# Shaping a minibinder against an Aeropyrum pernix triphosphatase

Our starting design is a 91-residue helical minibinder that sits against a probable inosine/xanthosine triphosphatase from Aeropyrum pernix. Every structure and outcome here is computed, and none has been checked by experiment.

Target: MAVTVAVGTSNPIKYRAVLRAFSRYYDVRVVMVSVDSGVGPQPSGVADVVGGALARAVRAVEKADSYFGVGVEAGPIEFPASGGYVETQVAAIVDRDCRATIGMSPSFEVDRRVLALMLDGVEMEKAVGVERHGGLGESVGFVGVATSGAVTRQDLTEHAVIMALIPRLMGYGSIATVEEIAAQAGASVECRSTRAI

Starting binder: HLTEEEKEYQKQFKALKTIAKEARKEGKSNEEIAKEFQPFLLGQAHLTGNAEMAIGLLKKMQANLKEELDDDDVDYDELLEELKEQLAEVV

This is the structural model for those sequences.
């Protein structure tokens, strides 16, 4: 009954978030696989953030021959109010049939000067000028500092993954393909079924 | 020059140290911290096919945690035997 979930990341904190999210609903074994997203390390805009998350998930499923692959990307995405962008994390969950579901974390506005730097590829914490400290760790992130610990970066990742699980937990009758979701986001991501031929 | 296996070992060791550090900041006990190594090591052993590396990494983390976590708080021999049993089922 255990399912294998491959997380397309080298970041153990994303591994922990995925393990926590999936373990609520599945008997799982989670593996961390290093993969290339096909976008820069600090993507921006819906196409790059969603496309990168999908690409990581696809490559994770392929590399691990797992039941699910998970990809997570963070960045500012278009939002047609409040200055045009919000910062979010996107999780993509891909299965062996190349069907994909998407979830997004709680999102927040970004100061216009910080946003301009992020759109040029600068990492958010550097753009804000908040230095990491050993006591706060990577799991807290800017959001953890800003909220005095009410919400951490790791919390956002876990929530995005849980949101991406909803269509599967509720048994939606139709789940889109990777290529359909990518095209809707303005990206191009290819996926081939990993079921034995 | 590091071999590819030595590079993989170092990556997994750093990941375990990060997992332990973050769990400590969450207020987890030394036993809870050590128990977080097993699911990670099982997953990576499944991916790599290298059960011996998983065992070695657990032993290495035992030594590190005794130095960092107030010595002798955890029975790592029991955890090692549990990992070996689970590895026999997976790898």
């Amino acid at each position: 009954m255990a399912v294998t979930v491959a997380v397309g990341t080298s970041n153990p904190i994303k591994y922990r978030a995925v393990l926590r999210a999936f373990s609520r609903y599945y008997d799982v074994r989670v593996v961390m696989v290093s993969v290339d997203s096909g976008v820069g390390p600090q993507p921006s805009g819906v196409a790059d953030v969603v496309g990168g998350a999908l690409a990581r998930a696809v490559r994770a499923v392929e590399k691990a021959d797992s039941y699910f692959g998970v990809g997570v990307e963070a960045g500012p995405i278009e939002f047609p109010a409040s200055g045009g962008y919000v910062e979010t994390q996107v999780a993509a969950i891909v299965d062996r049939d190349c069907r994909a579901t998407i979830g997004m974390s709680p999102s927040f506005e970004v100061d216009r000067r910080v946003l301009a730097l992020m759109l040029d590829g600068v990492e958010m914490e550097k753009a804000v000028g908040v230095e990491r400290h050993g006591g706060l760790g990577e799991s807290v992130g800017f959001v953890g500092v800003a909220t005095s610990g009410a919400v951490t970066r790791q919390d956002l990742t876990e929530h995005a993954v849980i949101m991406a699980l909803i269509p599967r937990l509720m048994g939606y009758g139709s789940i889109a393909t990777v290529e359909e979701i990518a095209a809707q986001a303005g990206a191009s991501v290819e996926c081939r079924s990993t079921r034995a031929i | 020059h590091l071999t590819e296996e030595e590079k993989e070992y170092q990556k997994q060791f750093k990941a375990l140290k990060t997992i332990a550090k973050e769990a400590r900041k969450e207020g987890k006990s030394n036993e809870e911290i050590a128990k977080e190594f097993q699911p990670f090591l099982l997953g990576q052993a499944h991916l790599t096919g290298n059960a011996e590396m998983a065992i070695g990494l657990l032993k290495k983390m035992q030594a590190n945690l005794k130095e960092e976590l107030d010595d002798d708080d955890v029975d790592y021999d029991e955890l090692l035997e549990e990992l070996k049993e689970q590895l026999a089922e997976v790898v």

On the binder's first helix, A15, T18, I19 and E22 cover target P12, I13, Y15, R16 and S139. On its second, P39, F40, Q44, H46 and L47 stretch from target Y15 and L19 across the strand running from R29 to V33. Binder E26 forms salt bridges with target R16 and R20, and binder E36 also pairs with that R16.

Each variant is built from, and compared with, the best design so far, called the current lead. Replacements are always in the binder.

## 1. E22→V and K25→R

Should we worry that E22→V with K25→R might harm binding?

Result: Yes, binding is predicted to be far worse. Binder E22 touches target I13 and hydrogen-bonds to target S139, while binder K25 grazes the target's G135–G137 loop. Valine cannot make that side-chain bond, but the variant has no reliable placement, so we cannot tell which replacement does the damage. The starting design stays.

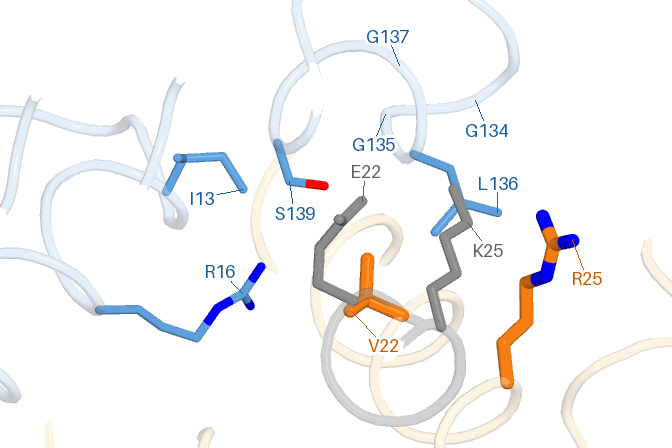
E22→V and K25→R with target I13, R16, G134–G137 and S139, showing old side chains in gray, new ones in orange and target residues in blue. Only one of the repeated predictions is pictured each time, with dashes for its possible hydrogen bonds; a bond that most other predictions lack is treated as absent in the text.

## 2. Q38→I

What does Q38→I do to affinity?

Result: It raises predicted affinity greatly, and this variant becomes the current lead. Neither side chain at this second-helix position keeps contact with the target. A salt bridge appears between binder K25 and target E138, but the contacts do not explain how the replacement helps. Perhaps hydrophobic isoleucine steadies the binder's own fold.

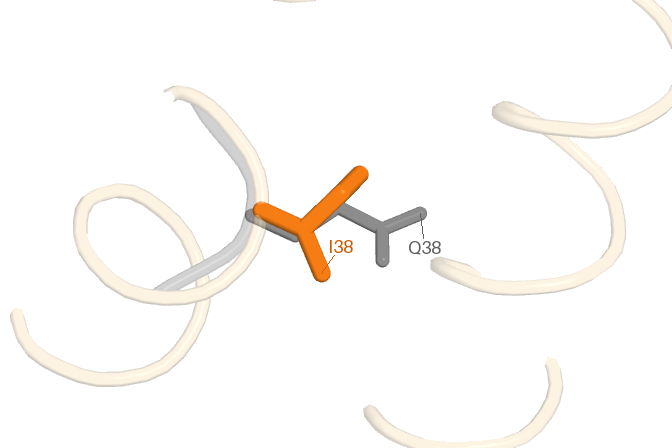
Q38→I, with no target residue near enough to draw.

## 3. E22→A and L42→I

How would you sum up the effect of E22→A with L42→I?

Result: Essentially unaltered predicted binding, so neither is kept. Alanine gives up the hydrogen bonds to target S139 and rests against target R16, while also removing a negative charge near target E138. Position 42 only brushes target R29 either way. Elsewhere, the first helix gains packing and loses its salt bridge to target E138, so gains and losses may cancel.

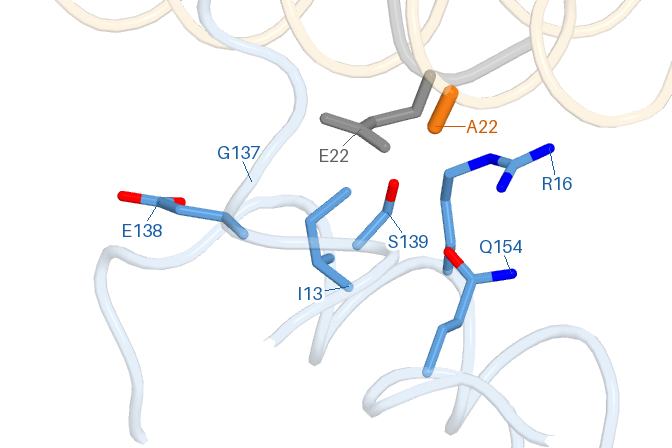
E22→A with target I13, R16, G137, E138, S139 and Q154.

## 4. K11→F, P39→L and E68→D

How does a variant with K11→F, P39→L and E68→D compare with the current lead?

Result: It matches it closely in predicted affinity and is set aside. Where binder K11 hardly reaches target S34, phenylalanine lies against target S10, M32 and S34. Leucine at 39, however, loosens proline's contact with target L19, which may offset the ring's packing. Binder position 68 stays off the interface.

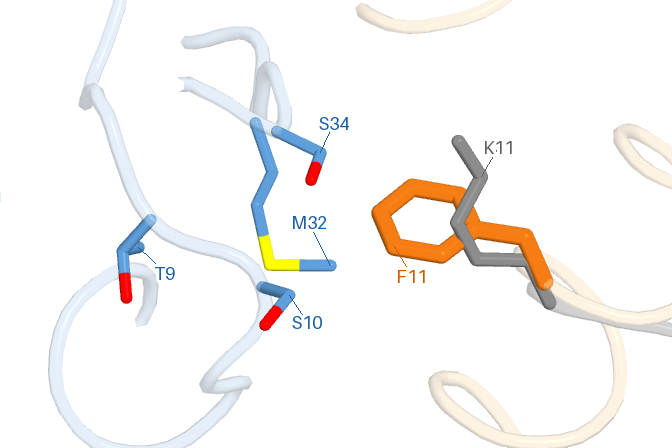
K11→F with target T9, S10, M32 and S34.

## 5. F40→M and L47→M

With F40→M and L47→M, does the binder fare better or worse than the current lead?

Result: Worse, by prediction, and both are dropped. Binder F40 packs against target Y15 and M32, with a backbone hydrogen bond to the tyrosine. Methionine there touches target Y15, R16 and L19, losing that bond and the M32 contact. At 47, methionine keeps leucine's target partners, V31, V33 and A64. The missing aromatic ring is the likelier cause, though it is not tested alone.

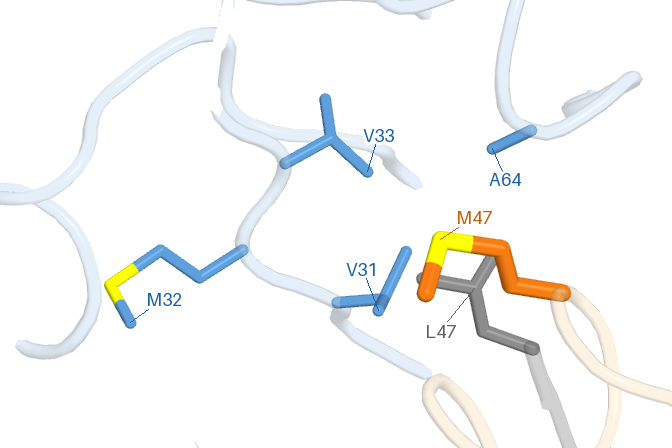
L47→M with target V31, M32, V33 and A64.

## 6. E22→F and Q44→R

Is there reason to fear for binding with E22→F and Q44→R?

Result: Yes, it is predicted to worsen sharply, and the current lead stands. Binder E22 hydrogen-bonds to target S139, and binder Q44 to the backbone of target M32. A bulky ring and a long, positive side chain may fit these sites poorly, but without a dependable model of the complex we cannot separate their effects.

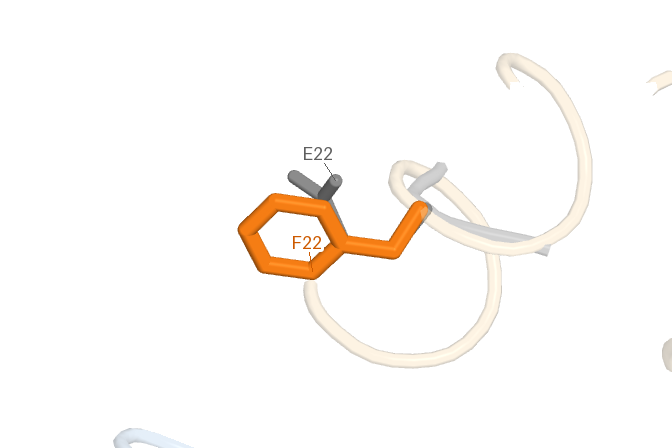
E22→F, with the old binder overlaid on the new pose and no target residue within drawing range.

## 7. E22→V, L42→D and Q44→K

What happens to affinity with E22→V, L42→D and Q44→K?

Result: Predicted affinity falls steeply, so none is kept. The same two hydrogen-bonding residues are replaced, and a leucine skimming target R29 becomes an aspartate. The new contacts are too uncertain to read. Valine and aspartate are both relatively poor helix formers, so the binder's helices may suffer along with its interface.

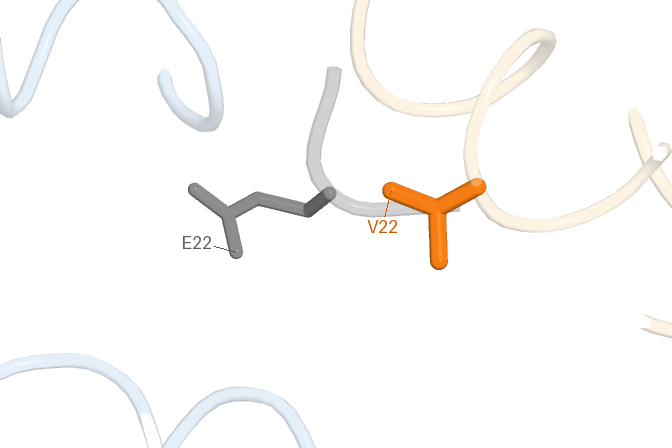
E22→V, with the old binder overlaid on the new pose and no target residue close enough to show.

## 8. K11→F and L47→H

In a phrase, what follows from K11→F with L47→H?

Result: Slightly enhanced predicted binding, and both enter the current lead. Phenylalanine again offers more packing than lysine, here against target S10 and M32. Histidine keeps leucine's contacts with target V31, V33 and A64, and binder Q44 now also touches target V31. Fuller coverage of the strand may explain the gain, but neither replacement can claim it alone.

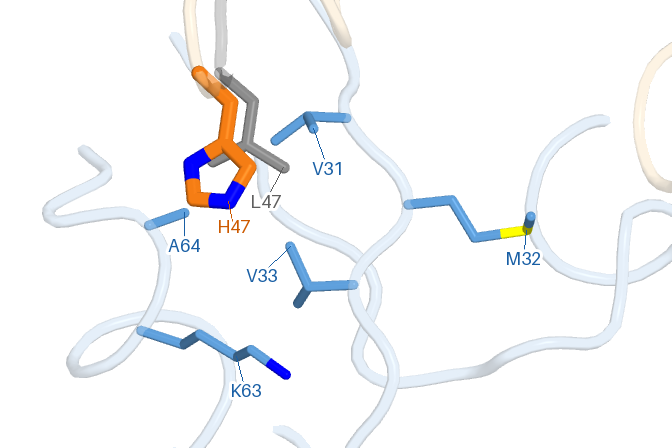
L47→H with target V31, M32, V33, K63 and A64.

## 9. E22→A, E31→D and N64→R

How do E22→A, E31→D and N64→R together measure up to the current lead?

Result: They slightly outperform it in computed affinity, and all three carry forward. Binder E22 touches target I13 and G137 and hydrogen-bonds to target S139 and the E138 backbone. Alanine trades these for contact with target R16, while binder T18 picks up target I13. Binder positions 31 and 64 have no lasting target contact before or after. Small, helix-favoring alanine may help, but its earlier variant only ties, so the credit is uncertain.

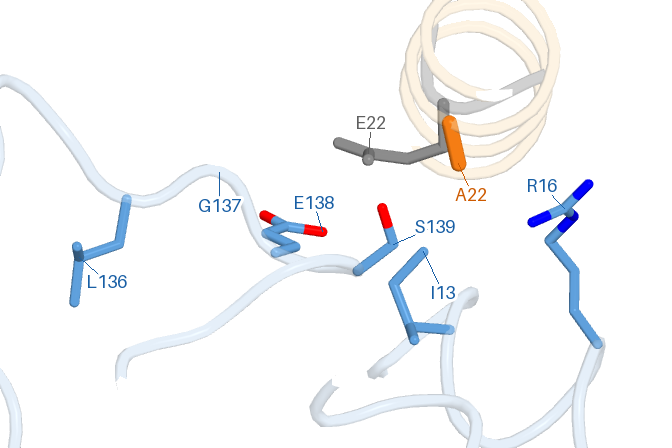
E22→A with target I13, R16 and L136–S139.

## 10. F13→Y, H47→F and L58→M

Is binding stronger or weaker with F13→Y, H47→F and L58→M?

Result: Neither; modelled binding is about equal, and the current lead stays. Like histidine, phenylalanine at 47 covers target V31, V33 and A64, and it also reaches target K63. Binder K25 gains a hydrogen bond to the backbone of target G135, while binder positions 13 and 58 remain outside the interface. More contacts need not mean a better prediction.

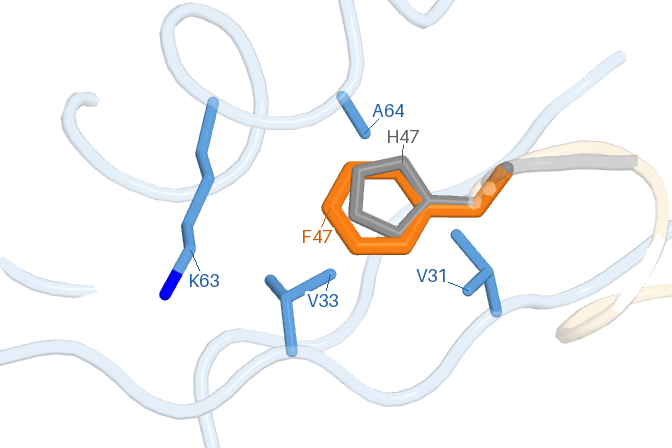
H47→F with target V31, V33, K63 and A64.

## 11. A63→E

Should A63→E make us anxious about binding?

Result: No, it seems to leave predicted binding alone, and it is not adopted. Neither alanine nor glutamate at this third-helix position steadily engages the target. Binder T18 gains contact with target E138, and binder E26 a hydrogen bond to target Q154, without evident benefit.

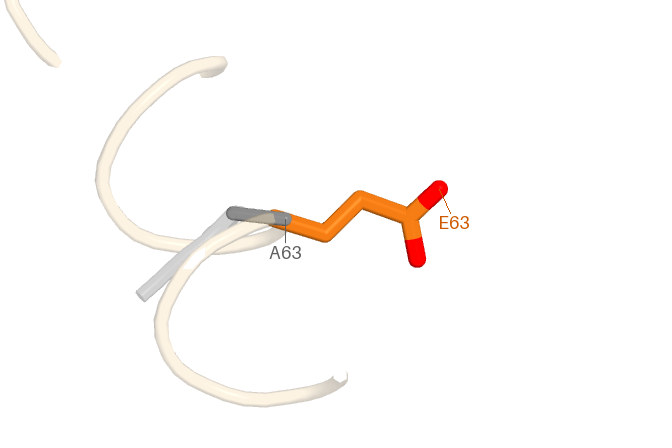
A63→E, with no target residue near enough to draw.

## 12. I19→D and H47→I

What do I19→D and H47→I do to affinity?

Result: They lower predicted affinity greatly and are discarded, with no trustworthy pose to inspect. Binder I19 nestles against target P12, Y15 and R16. Aspartate would put a charge into that packed site, probably at a cost the nearby arginine cannot repay. Position 47, over target V31, V33 and A64, has accepted several side chains, so suspicion falls mainly on 19.

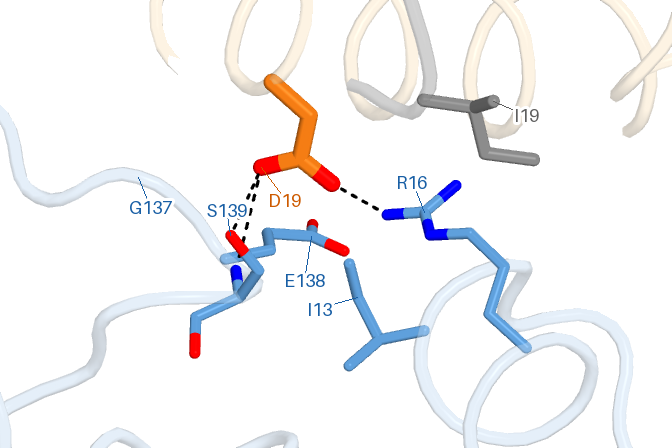
I19→D, with the old binder overlaid on the new pose, beside target I13, R16 and G137–S139.

## 13. T18→M and K28→Y

What is the net effect of T18→M with K28→Y?

Result: Greatly reduced predicted binding, so the current lead holds. Binder T18 sits against target P12 and I13, where a longer methionine might crowd the fit. Binder K28, in a loop, lies near target R16 and R20, so removing its positive charge might seem helpful. The variant cannot be placed with confidence, and the cause stays open.

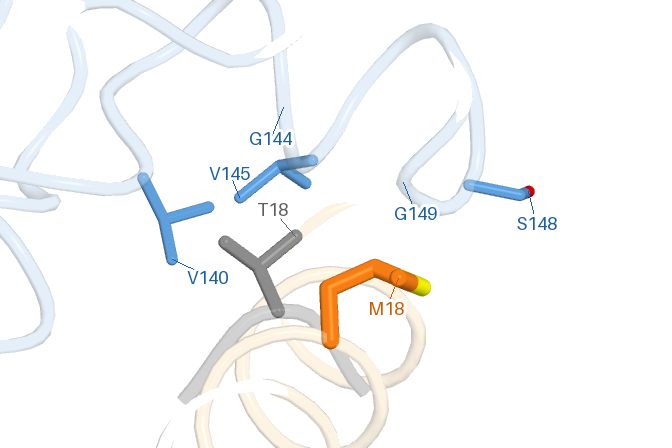
T18→M, with the old binder overlaid on the new pose, beside target V140, G144, V145, S148 and G149.

## 14. A23→Q, P39→K and H46→Q

Where does a variant with A23→Q, P39→K and H46→Q stand against the current lead?

Result: It falls far short in predicted affinity and is dropped. Beforehand, binder A23 grazes target R16, binder P39 meets target L19, and binder H46 leans on target R29. Afterwards, no convincing arrangement emerges. Lysine may suit a hydrophobic contact flanked by arginines poorly, but any of the three could contribute.

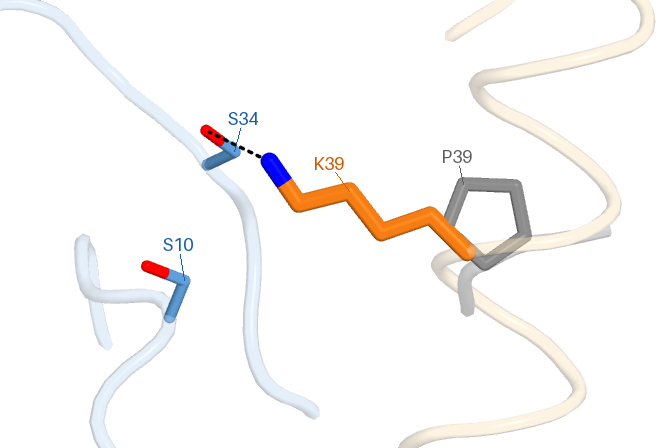
P39→K, with the old binder overlaid on the new pose, beside target S10 and S34.

## 15. I19→Y

With I19→Y, does the binder hold the target more or less tightly than the current lead does?

Result: Far less tightly, as computed, so isoleucine stays. A single replacement at the site touching target P12, Y15 and R16 is enough to leave the complex without a reliable pose. Tyrosine is probably too large. Taken with the aspartate variant, this suggests that the site needs both nonpolar character and a particular size.

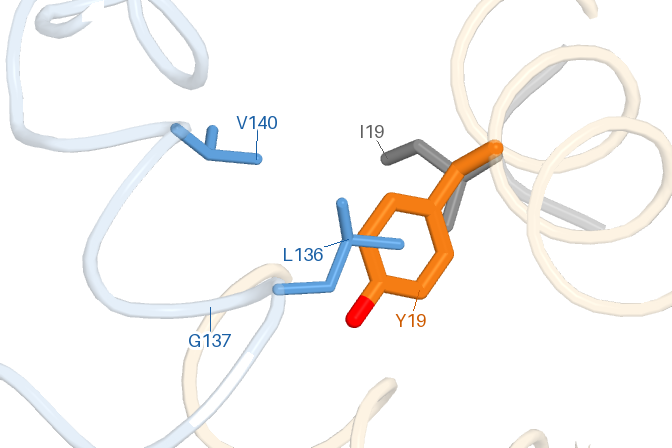
I19→Y, with the old binder overlaid on the new pose, beside target L136, G137 and V140.

## What this target wants

The best design is variant 9, carrying K11→F, E22→A, E31→D, Q38→I, L47→H and N64→R. Its interface is confidently modelled, and its predicted binding is far better than the starting design's.

Final binder: HLTEEEKEYQFQFKALKTIAKAARKEGKSNDEIAKEFIPFLLGQAHHTGNAEMAIGLLKKMQARLKEELDDDDVDYDELLEELKEQLAEVV

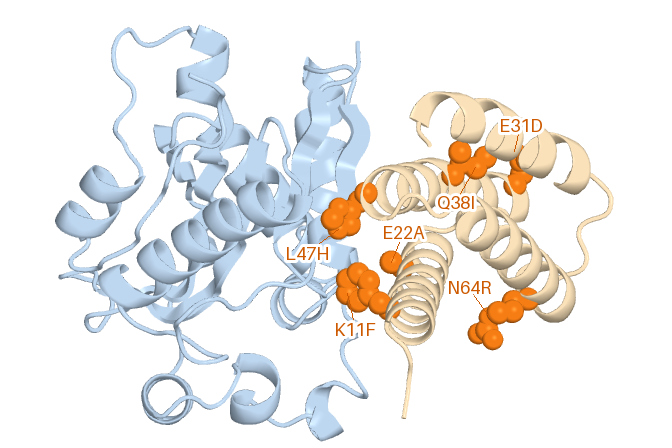
The whole final complex, with the target pale blue, the binder pale orange and side chains that differ from the start as orange spheres.

The predictions favor compact binder side chains against the target helix around P12–R16: A15, T18, A22 and especially nonpolar I19. Acidic binder E26 and E36 complement the target's arginines, though no variant tests them.

Toward the target strand, they favor an aromatic binder F40 spanning target Y15 and M32, with binder Q44 hydrogen-bonding to the strand's backbone and binder F11 adding packing. Binder P39 covers target L19, and binder H46 and V90 cover target R29. Position 47 appears to accept leucine, histidine or phenylalanine. Isoleucine at 38 brings the largest predicted gain without any steady target contact.

The predictions argue against tyrosine at binder position 19. Less certainly, because these replacements come with others, they also discourage aspartate at 19, valine or phenylalanine at 22, methionine at 18 or 40, and positive charge at 39 or 44.